Side-chain swaps in a nanobody against archease

A surface that mixes charged, polar and hydrophobic side chains is awkward to bind: covering the greasy parts pays, but every polar group stripped of water needs a new partner. That is the problem at this site on the protein archease from the Terrabacteria group, and the binder is a nanobody (VHH). All structures and outcomes here are model predictions, with no experimental test behind them.

Target sequence: MTRFDIIDHTADAGIVAYGNDLREAFANAAYGMFSLVAELNGIGEGSCHEVNVEATDQEALLVAWLNELLYLFDVERVIFHRFDIIELENNRLQAKAYGEKIDKSRHLLKTEVKAATYHSLKIEKENGFRIQVILDM

Starting nanobody: QGQLVESGGGLVQPGGSLRLSCADAGDNFSDYIMAWYRQAPGKERELVARIYPNGSKVYADFVKGRFTISRDNAKSTLYLQMNSLKPEDTAMYYCARYEVSDPTKGYWGQGTRVTVSA

Folding the sequences together gives this model.
Amino acid sequence: MTRFDIIDHTADAGIVAYGNDLREAFANAAYGMFSLVAELNGIGEGSCHEVNVEATDQEALLVAWLNELLYLFDVERVIFHRFDIIELENNRLQAKAYGEKIDKSRHLLKTEVKAATYHSLKIEKENGFRIQVILDM
Amino acid sequence: QGQLVESGGGLVQPGGSLRLSCADAGDNFSDYIMAWYRQAPGKERELVARIYPNGSKVYADFVKGRFTISRDNAKSTLYLQMNSLKPEDTAMYYCARYEVSDPTKGYWGQGTRVTVSA
């Protein structure tokens, strides 16, 4: 099953994430975003961070989810590669993100992702869920 | 640069409530991420809550529904409503401000002290 695809846009890259349910789609959106940030194969799980978000609608929830992970990457210096969505309902999300501290001798960093945006944002249900998000890079 | 001034701290009994305020003298308050952090003696500074420009809120796990972050863009003021306070909530509480698309270090107020004692 394809977890995500990369899409090109004029100045910024986008991703399309897939899931059998919305939890999986949100997790795969985070995975796809971090696949642009670093090579995730071989990343350990010595760090675990809890994320608790509430928003006014599902689109705002998705944007806040992704941007909180980017904030944690910047401040805690952790590359995340696995996302366990514990609760996702009523425009609230509880999750655990797993990864490890950045180690320049072992990790391959790729592209800087500054933010997830509302530009062309889509959350669609078609025999599962499809999320499209454009990233500011 | 802007200046952040926290207020509303004080001494309160367990189970009590406090409302912290943070006045931002800078411009374009509505465009920024605002946050509350706390630091207890001998511990590292930790996130309490964050509020994004679009109104989305993030809470630390220890909050467990007891605190509510909010903002009043007309007054350029950030709030933290703290209910059901516990002795372990005793700390200096700091207001912080930064941009979504520029994760360089934001800036902080000088803090307001909250003491919860039996």

Numbering is sequential along each chain, not an antibody scheme. Each design is built from and compared with the parent, meaning the best design so far.

1. The swap p.Val58His is in the binder's CDR2. The starting nanobody has no reliable pose on the target, so Val58 has no assignable partners. With this swap, the binder is predicted to hold the target less firmly. The pose stays uncertain, leaving no contacts to explain the loss, and Val58 is kept.

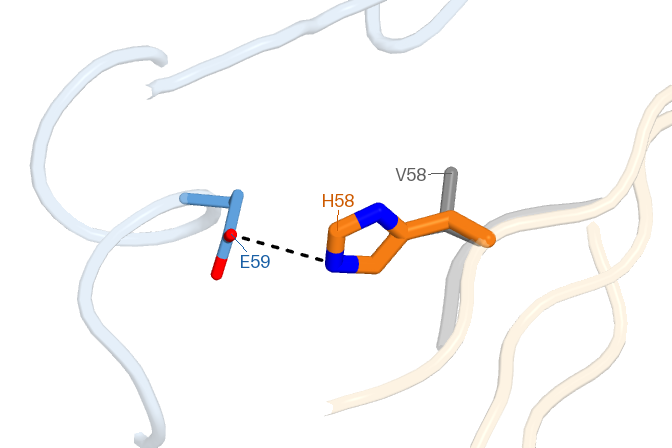
The binder's p.Val58His near target Glu59, with the parent laid onto the new pose, the old side chain gray, the new one orange and target residues blue. In every panel, a dashed line is a polar contact in that particular model; some don't hold up in repeat predictions, and the text doesn't count them.

2. In CDR3, p.Val100Thr trades a methyl for a hydroxyl on a residue whose contacts are likewise unknown. The variant shows poorer predicted binding and is dropped. It has no dependable pose either, but since the shapes are so similar, the added polarity may be the cost.

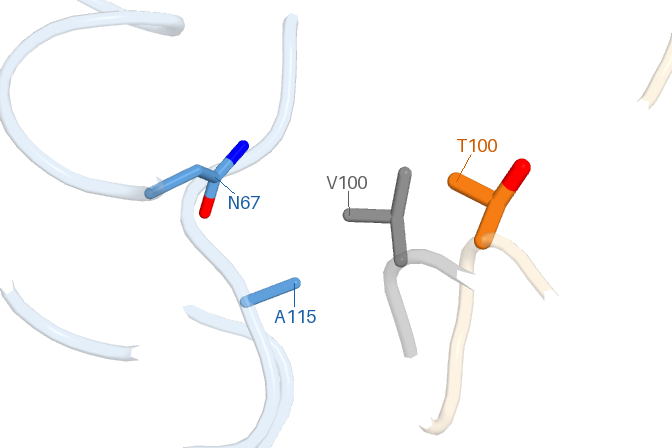
The binder's p.Val100Thr with target Asn67 and Ala115.

3. Back in CDR2, p.Ser56Asn puts a larger amide in place of a serine with no established partners. If you make this swap, predicted binding goes down, so the parent stays. Space may be tight here, although the pose is too uncertain to show it.

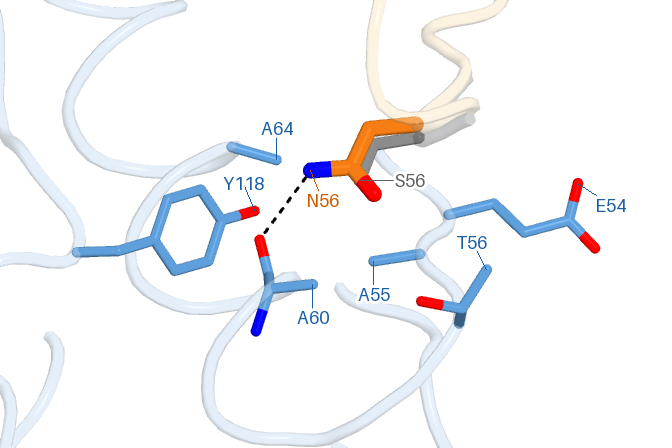
The binder's p.Ser56Asn with target Glu54, Ala55, Thr56, Ala60, Ala64 and Tyr118.

4. The swap p.Ser56Gly removes that same side chain altogether. With glycine, the binder is expected to hold the target about as firmly, still without a settled pose. This suggests that the serine hydroxyl brings little net benefit. The parent is unchanged.

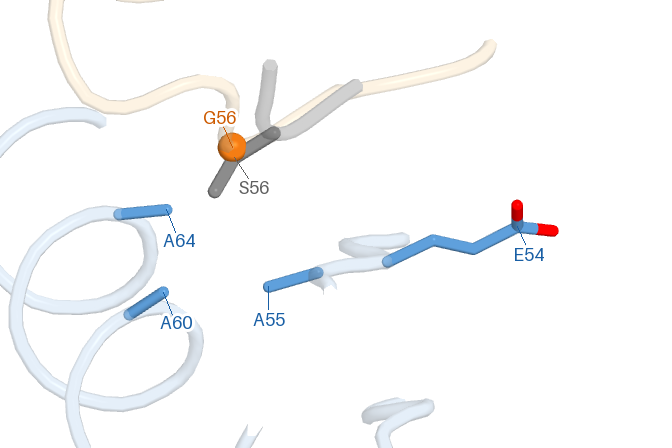
The binder's p.Ser56Gly with target Glu54, Ala55, Ala60 and Ala64.

5. The pair p.Tyr52His + p.Tyr59Met replaces two CDR2 tyrosines, neither yet placed against the target. The variant shows poorer computed binding, and both tyrosines stay. Its pose is unresolved, and the loss cannot be pinned on either swap.

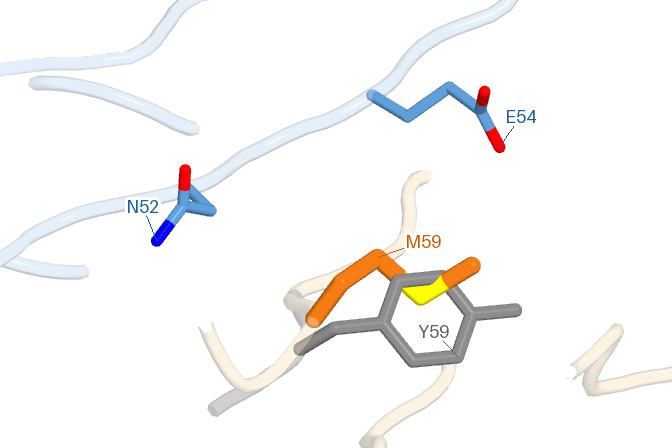
The binder's p.Tyr59Met with target Asn52 and Glu54.

6. The swap p.Ser56Ala removes only the hydroxyl from the CDR2 serine, whose partners remain undefined. If you make it, predicted binding goes up, and this design becomes the parent. A credible pose now appears, with binder Ala56 resting against target Ala55. A small hydrophobic contact would fit the whole series: glycine offers no methyl, serine is polar, and asparagine is both polar and bigger.

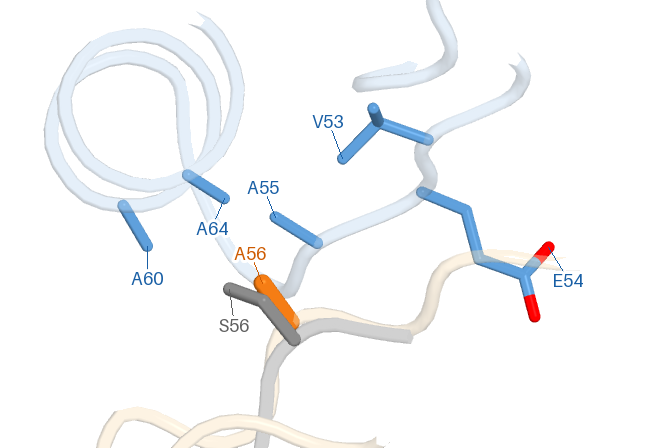
The binder's p.Ser56Ala with target Val53, Glu54, Ala55, Ala60 and Ala64.

7. In CDR2, p.Tyr59Gln replaces a residue that lies against target Glu54 and hydrogen-bonds, backbone to backbone, with target Asn52. With glutamine, the binder holds the target about as firmly in the model, so the parent stays. The backbone bond survives, the Glu54 contact goes, and binder Asp61 now meets target Glu50. The main chain probably matters more here than the ring.

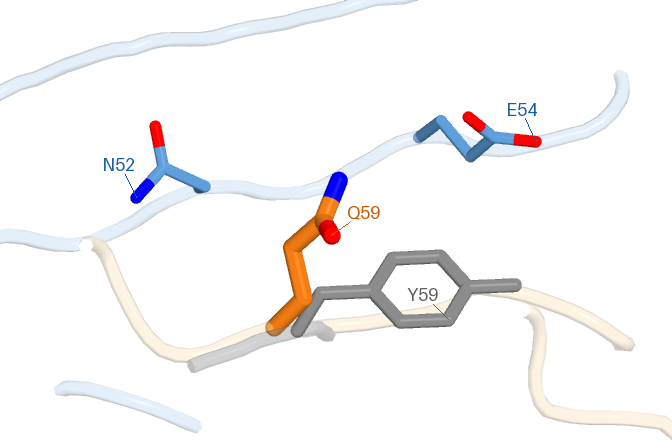
The binder's p.Tyr59Gln with target Asn52 and Glu54.

8. The pair p.Val58Gln + p.Val100Trp alters CDR2 and CDR3. Binder Val58 nestles against target Val53 and Glu68, while Val100 only grazes target Asn67, Lys114 and Ala115. The variant shows far poorer predicted binding and is discarded. It no longer has a trustworthy pose. Glutamine may be too polar for its spot, or tryptophan too bulky, but the effects cannot be separated.

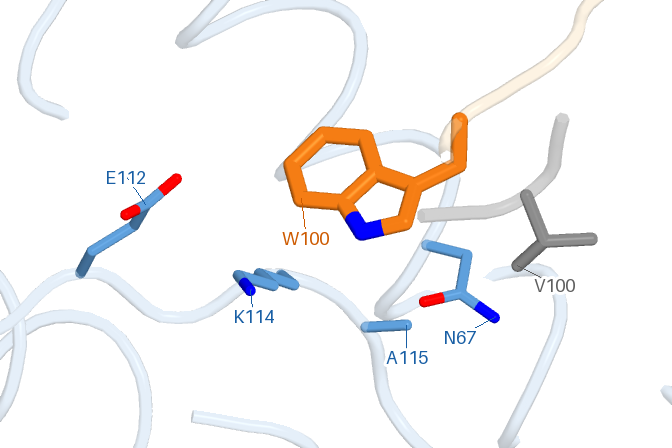
The binder's p.Val100Trp, laid onto the parent's pose, with target Asn67, Glu112, Lys114 and Ala115.

9. The pair p.Tyr59Arg + p.Ser101Arg adds positive charge to CDR2 and CDR3. Binder Tyr59 contacts target Asn52 and Glu54 as before, and Ser101 just brushes target Lys114. If you make both swaps, predicted binding goes up, and both pass into the new parent. Arg59 keeps the backbone bond and also leans on Asn52. Arg101 forms a salt bridge with target Asp136, despite sitting near the positive Lys114. That bridge is a plausible source of the gain, though neither arginine is tried alone.

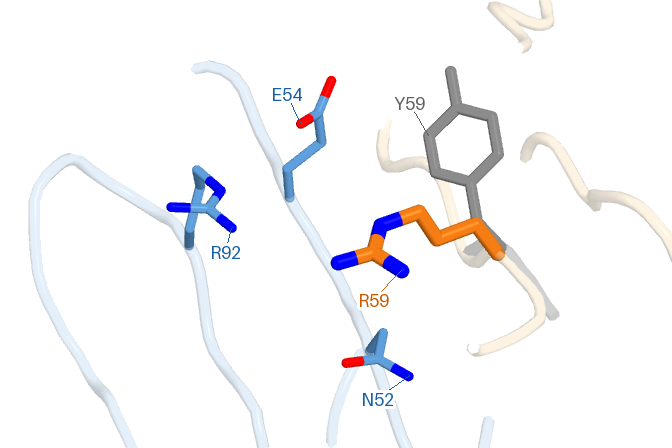
The binder's p.Tyr59Arg with target Asn52, Glu54 and Arg92.

10. In CDR3, p.Gly106Glu adds an acidic side chain where glycine makes no lasting target contact. With it, the binder is predicted to hold the target about as firmly, and the parent keeps glycine. Glu106 only skims target Tyr71 and Val75, probably too lightly to matter.

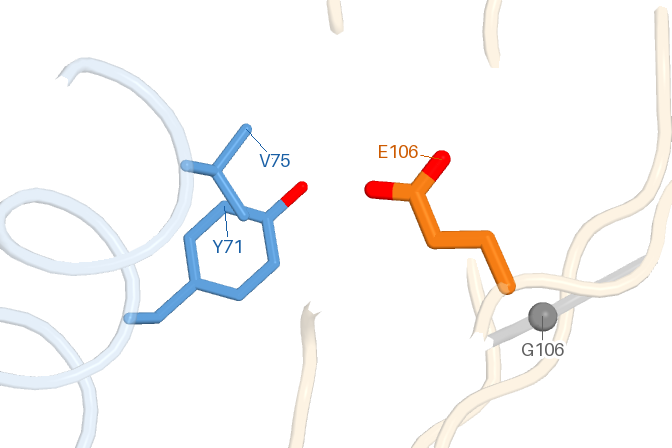
The binder's p.Gly106Glu with target Tyr71 and Val75.

11. The swap p.Tyr52Arg replaces a CDR2 tyrosine that rests on target Asn67 and hydrogen-bonds to both the side chain and backbone of target Glu68. The variant shows far poorer modelled binding and is set aside. The pose becomes unreliable. Arginine might look like a natural partner for glutamate, but charge apparently cannot replace the fit of a rigid ring tipped with a hydroxyl.

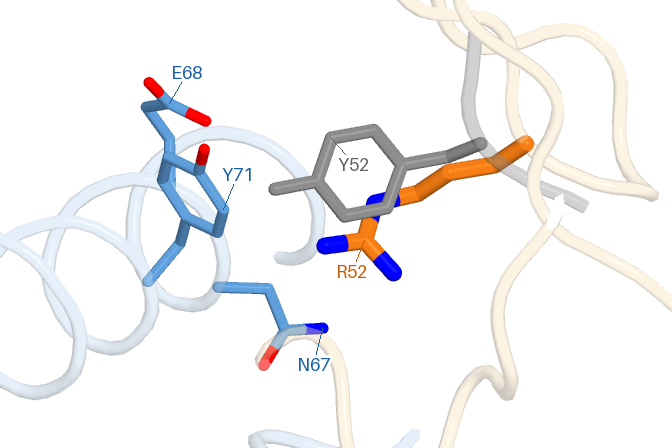
The binder's p.Tyr52Arg with target Asn67, Glu68 and Tyr71.

12. In CDR3, p.Thr104Phe puts an aromatic ring where threonine has no persistent target contact. If you make this swap, predicted binding goes down sharply, so Thr104 stays. Phe104 finds no steady partner either, while binder Arg101 leaves target Asp136 and Lys114 to pair with target Asp74. The damage may therefore be indirect, through a rearranged loop.

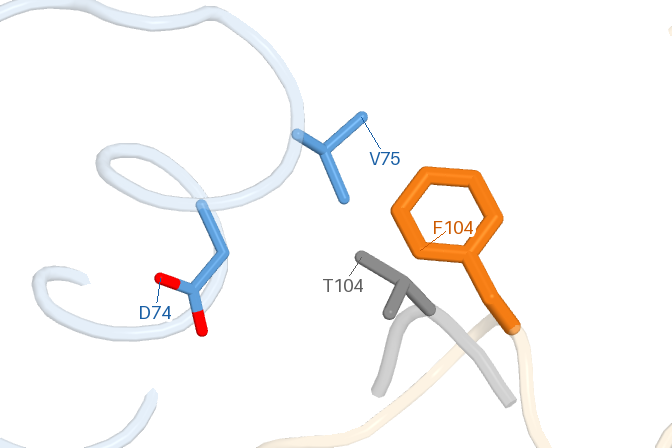
The binder's p.Thr104Phe with target Asp74 and Val75.

13. The swap p.Tyr52Phe takes just the hydroxyl off the CDR2 residue that engages target Asn67 and Glu68. With phenylalanine, the binder is expected to hold the target less firmly, and tyrosine is retained. The ring now sits against target Ala64, the Glu68 hydrogen bonds are gone, and binder Arg101 is no longer close to target Lys114. The hydroxyl evidently contributes, and the milder loss than with arginine suggests that the ring does too.

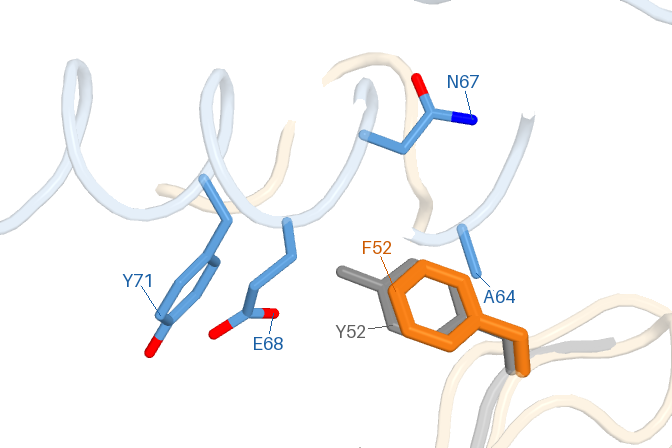
The binder's p.Tyr52Phe with target Ala64, Asn67, Glu68 and Tyr71.

14. In CDR1, p.Ile33Val trims one carbon from a residue with no stable target contact. The variant shows far better predicted binding and becomes the parent. Val33 makes no stable contact either, so the contacts do not explain the gain. One guess is that the smaller side chain lets neighbouring loops settle better.

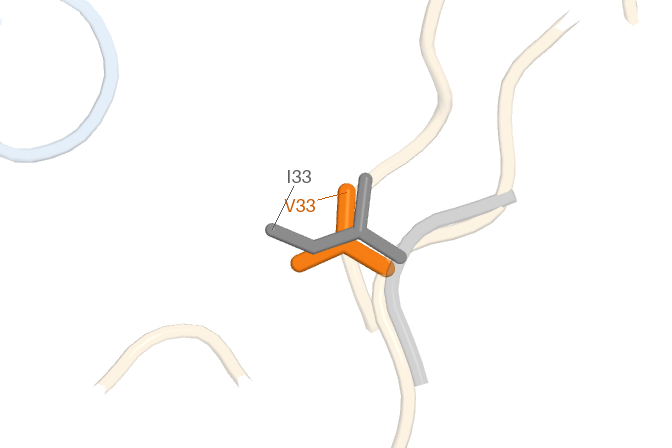
The binder's p.Ile33Val, with no target residue close enough to draw.

15. The swap p.Gly106Glu is now made in the Val33 parent, where the CDR3 glycine still lacks a steady partner. If you make it here, predicted binding goes up, and the swap is kept. Glu106 hydrogen-bonds to target Tyr71, binder Thr104 comes to rest on target Asp74, and binder Pro103 loses its contact with target Val75. The parent differs from that of design 10 only at position 33, so Val33 probably helps the glutamate reach a useful position.

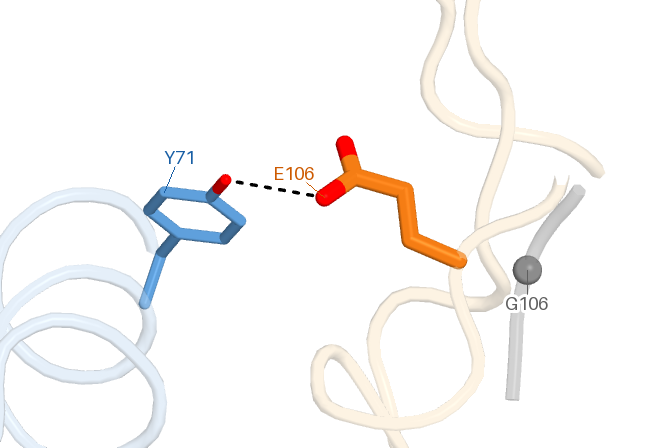
The binder's p.Gly106Glu with target Tyr71.

The best design overall carries p.Ile33Val + p.Ser56Ala + p.Tyr59Arg + p.Ser101Arg + p.Gly106Glu. It is predicted to bind far better than the start, with a confidently modelled interface.

Final nanobody: QGQLVESGGGLVQPGGSLRLSCADAGDNFSDYVMAWYRQAPGKERELVARIYPNGAKVRADFVKGRFTISRDNAKSTLYLQMNSLKPEDTAMYYCARYEVRDPTKEYWGQGTRVTVSA

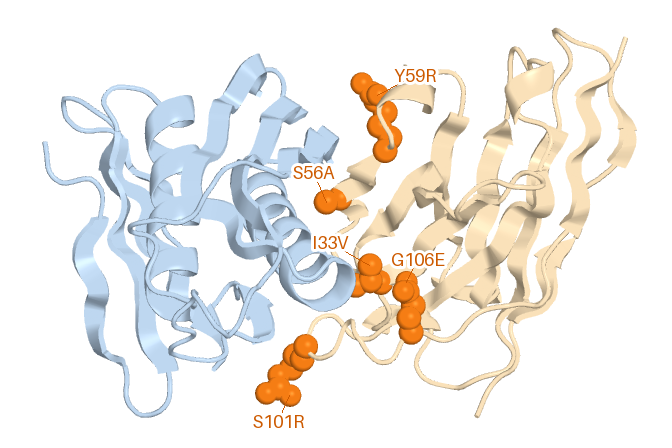
The whole final complex, with the target pale blue, the binder pale orange and side chains that differ from the start as orange spheres.

The predictions favor a CDR2 that pairs with a target strand, through backbone bonds from binder Lys57 and Arg59 to target Glu54 and Asn52. Position 59 tolerates some variety, while its neighbours do best compact and hydrophobic: Ala56 against target Ala55, and Val58 against target Val53. Binder position 52 favors tyrosine, which hydrogen-bonds to target Glu68 on a helix. Binder Arg50 forms a salt bridge with that same glutamate, and binder Asn54 bonds to target Ala60 and Tyr118, though neither is varied here.

Further along the helix, target Tyr71 takes hydrogen bonds from binder Tyr37 and Glu106 and is flanked by binder Arg50, Tyr98 and Pro103. The favored CDR3 also keeps a hydrophobic Val100 against target Asn67 and Ala115, and offers Arg101 to target Asp136. Valine is preferred at binder position 33, and Glu106 helps only alongside it.

In the binder, the predictions argue against replacing Tyr52, putting larger polar residues at 56 or 58, making 100 polar, or placing a bulky ring at 104. They also favor checking positions that make no direct contact, and retrying a neutral swap once the parent has changed.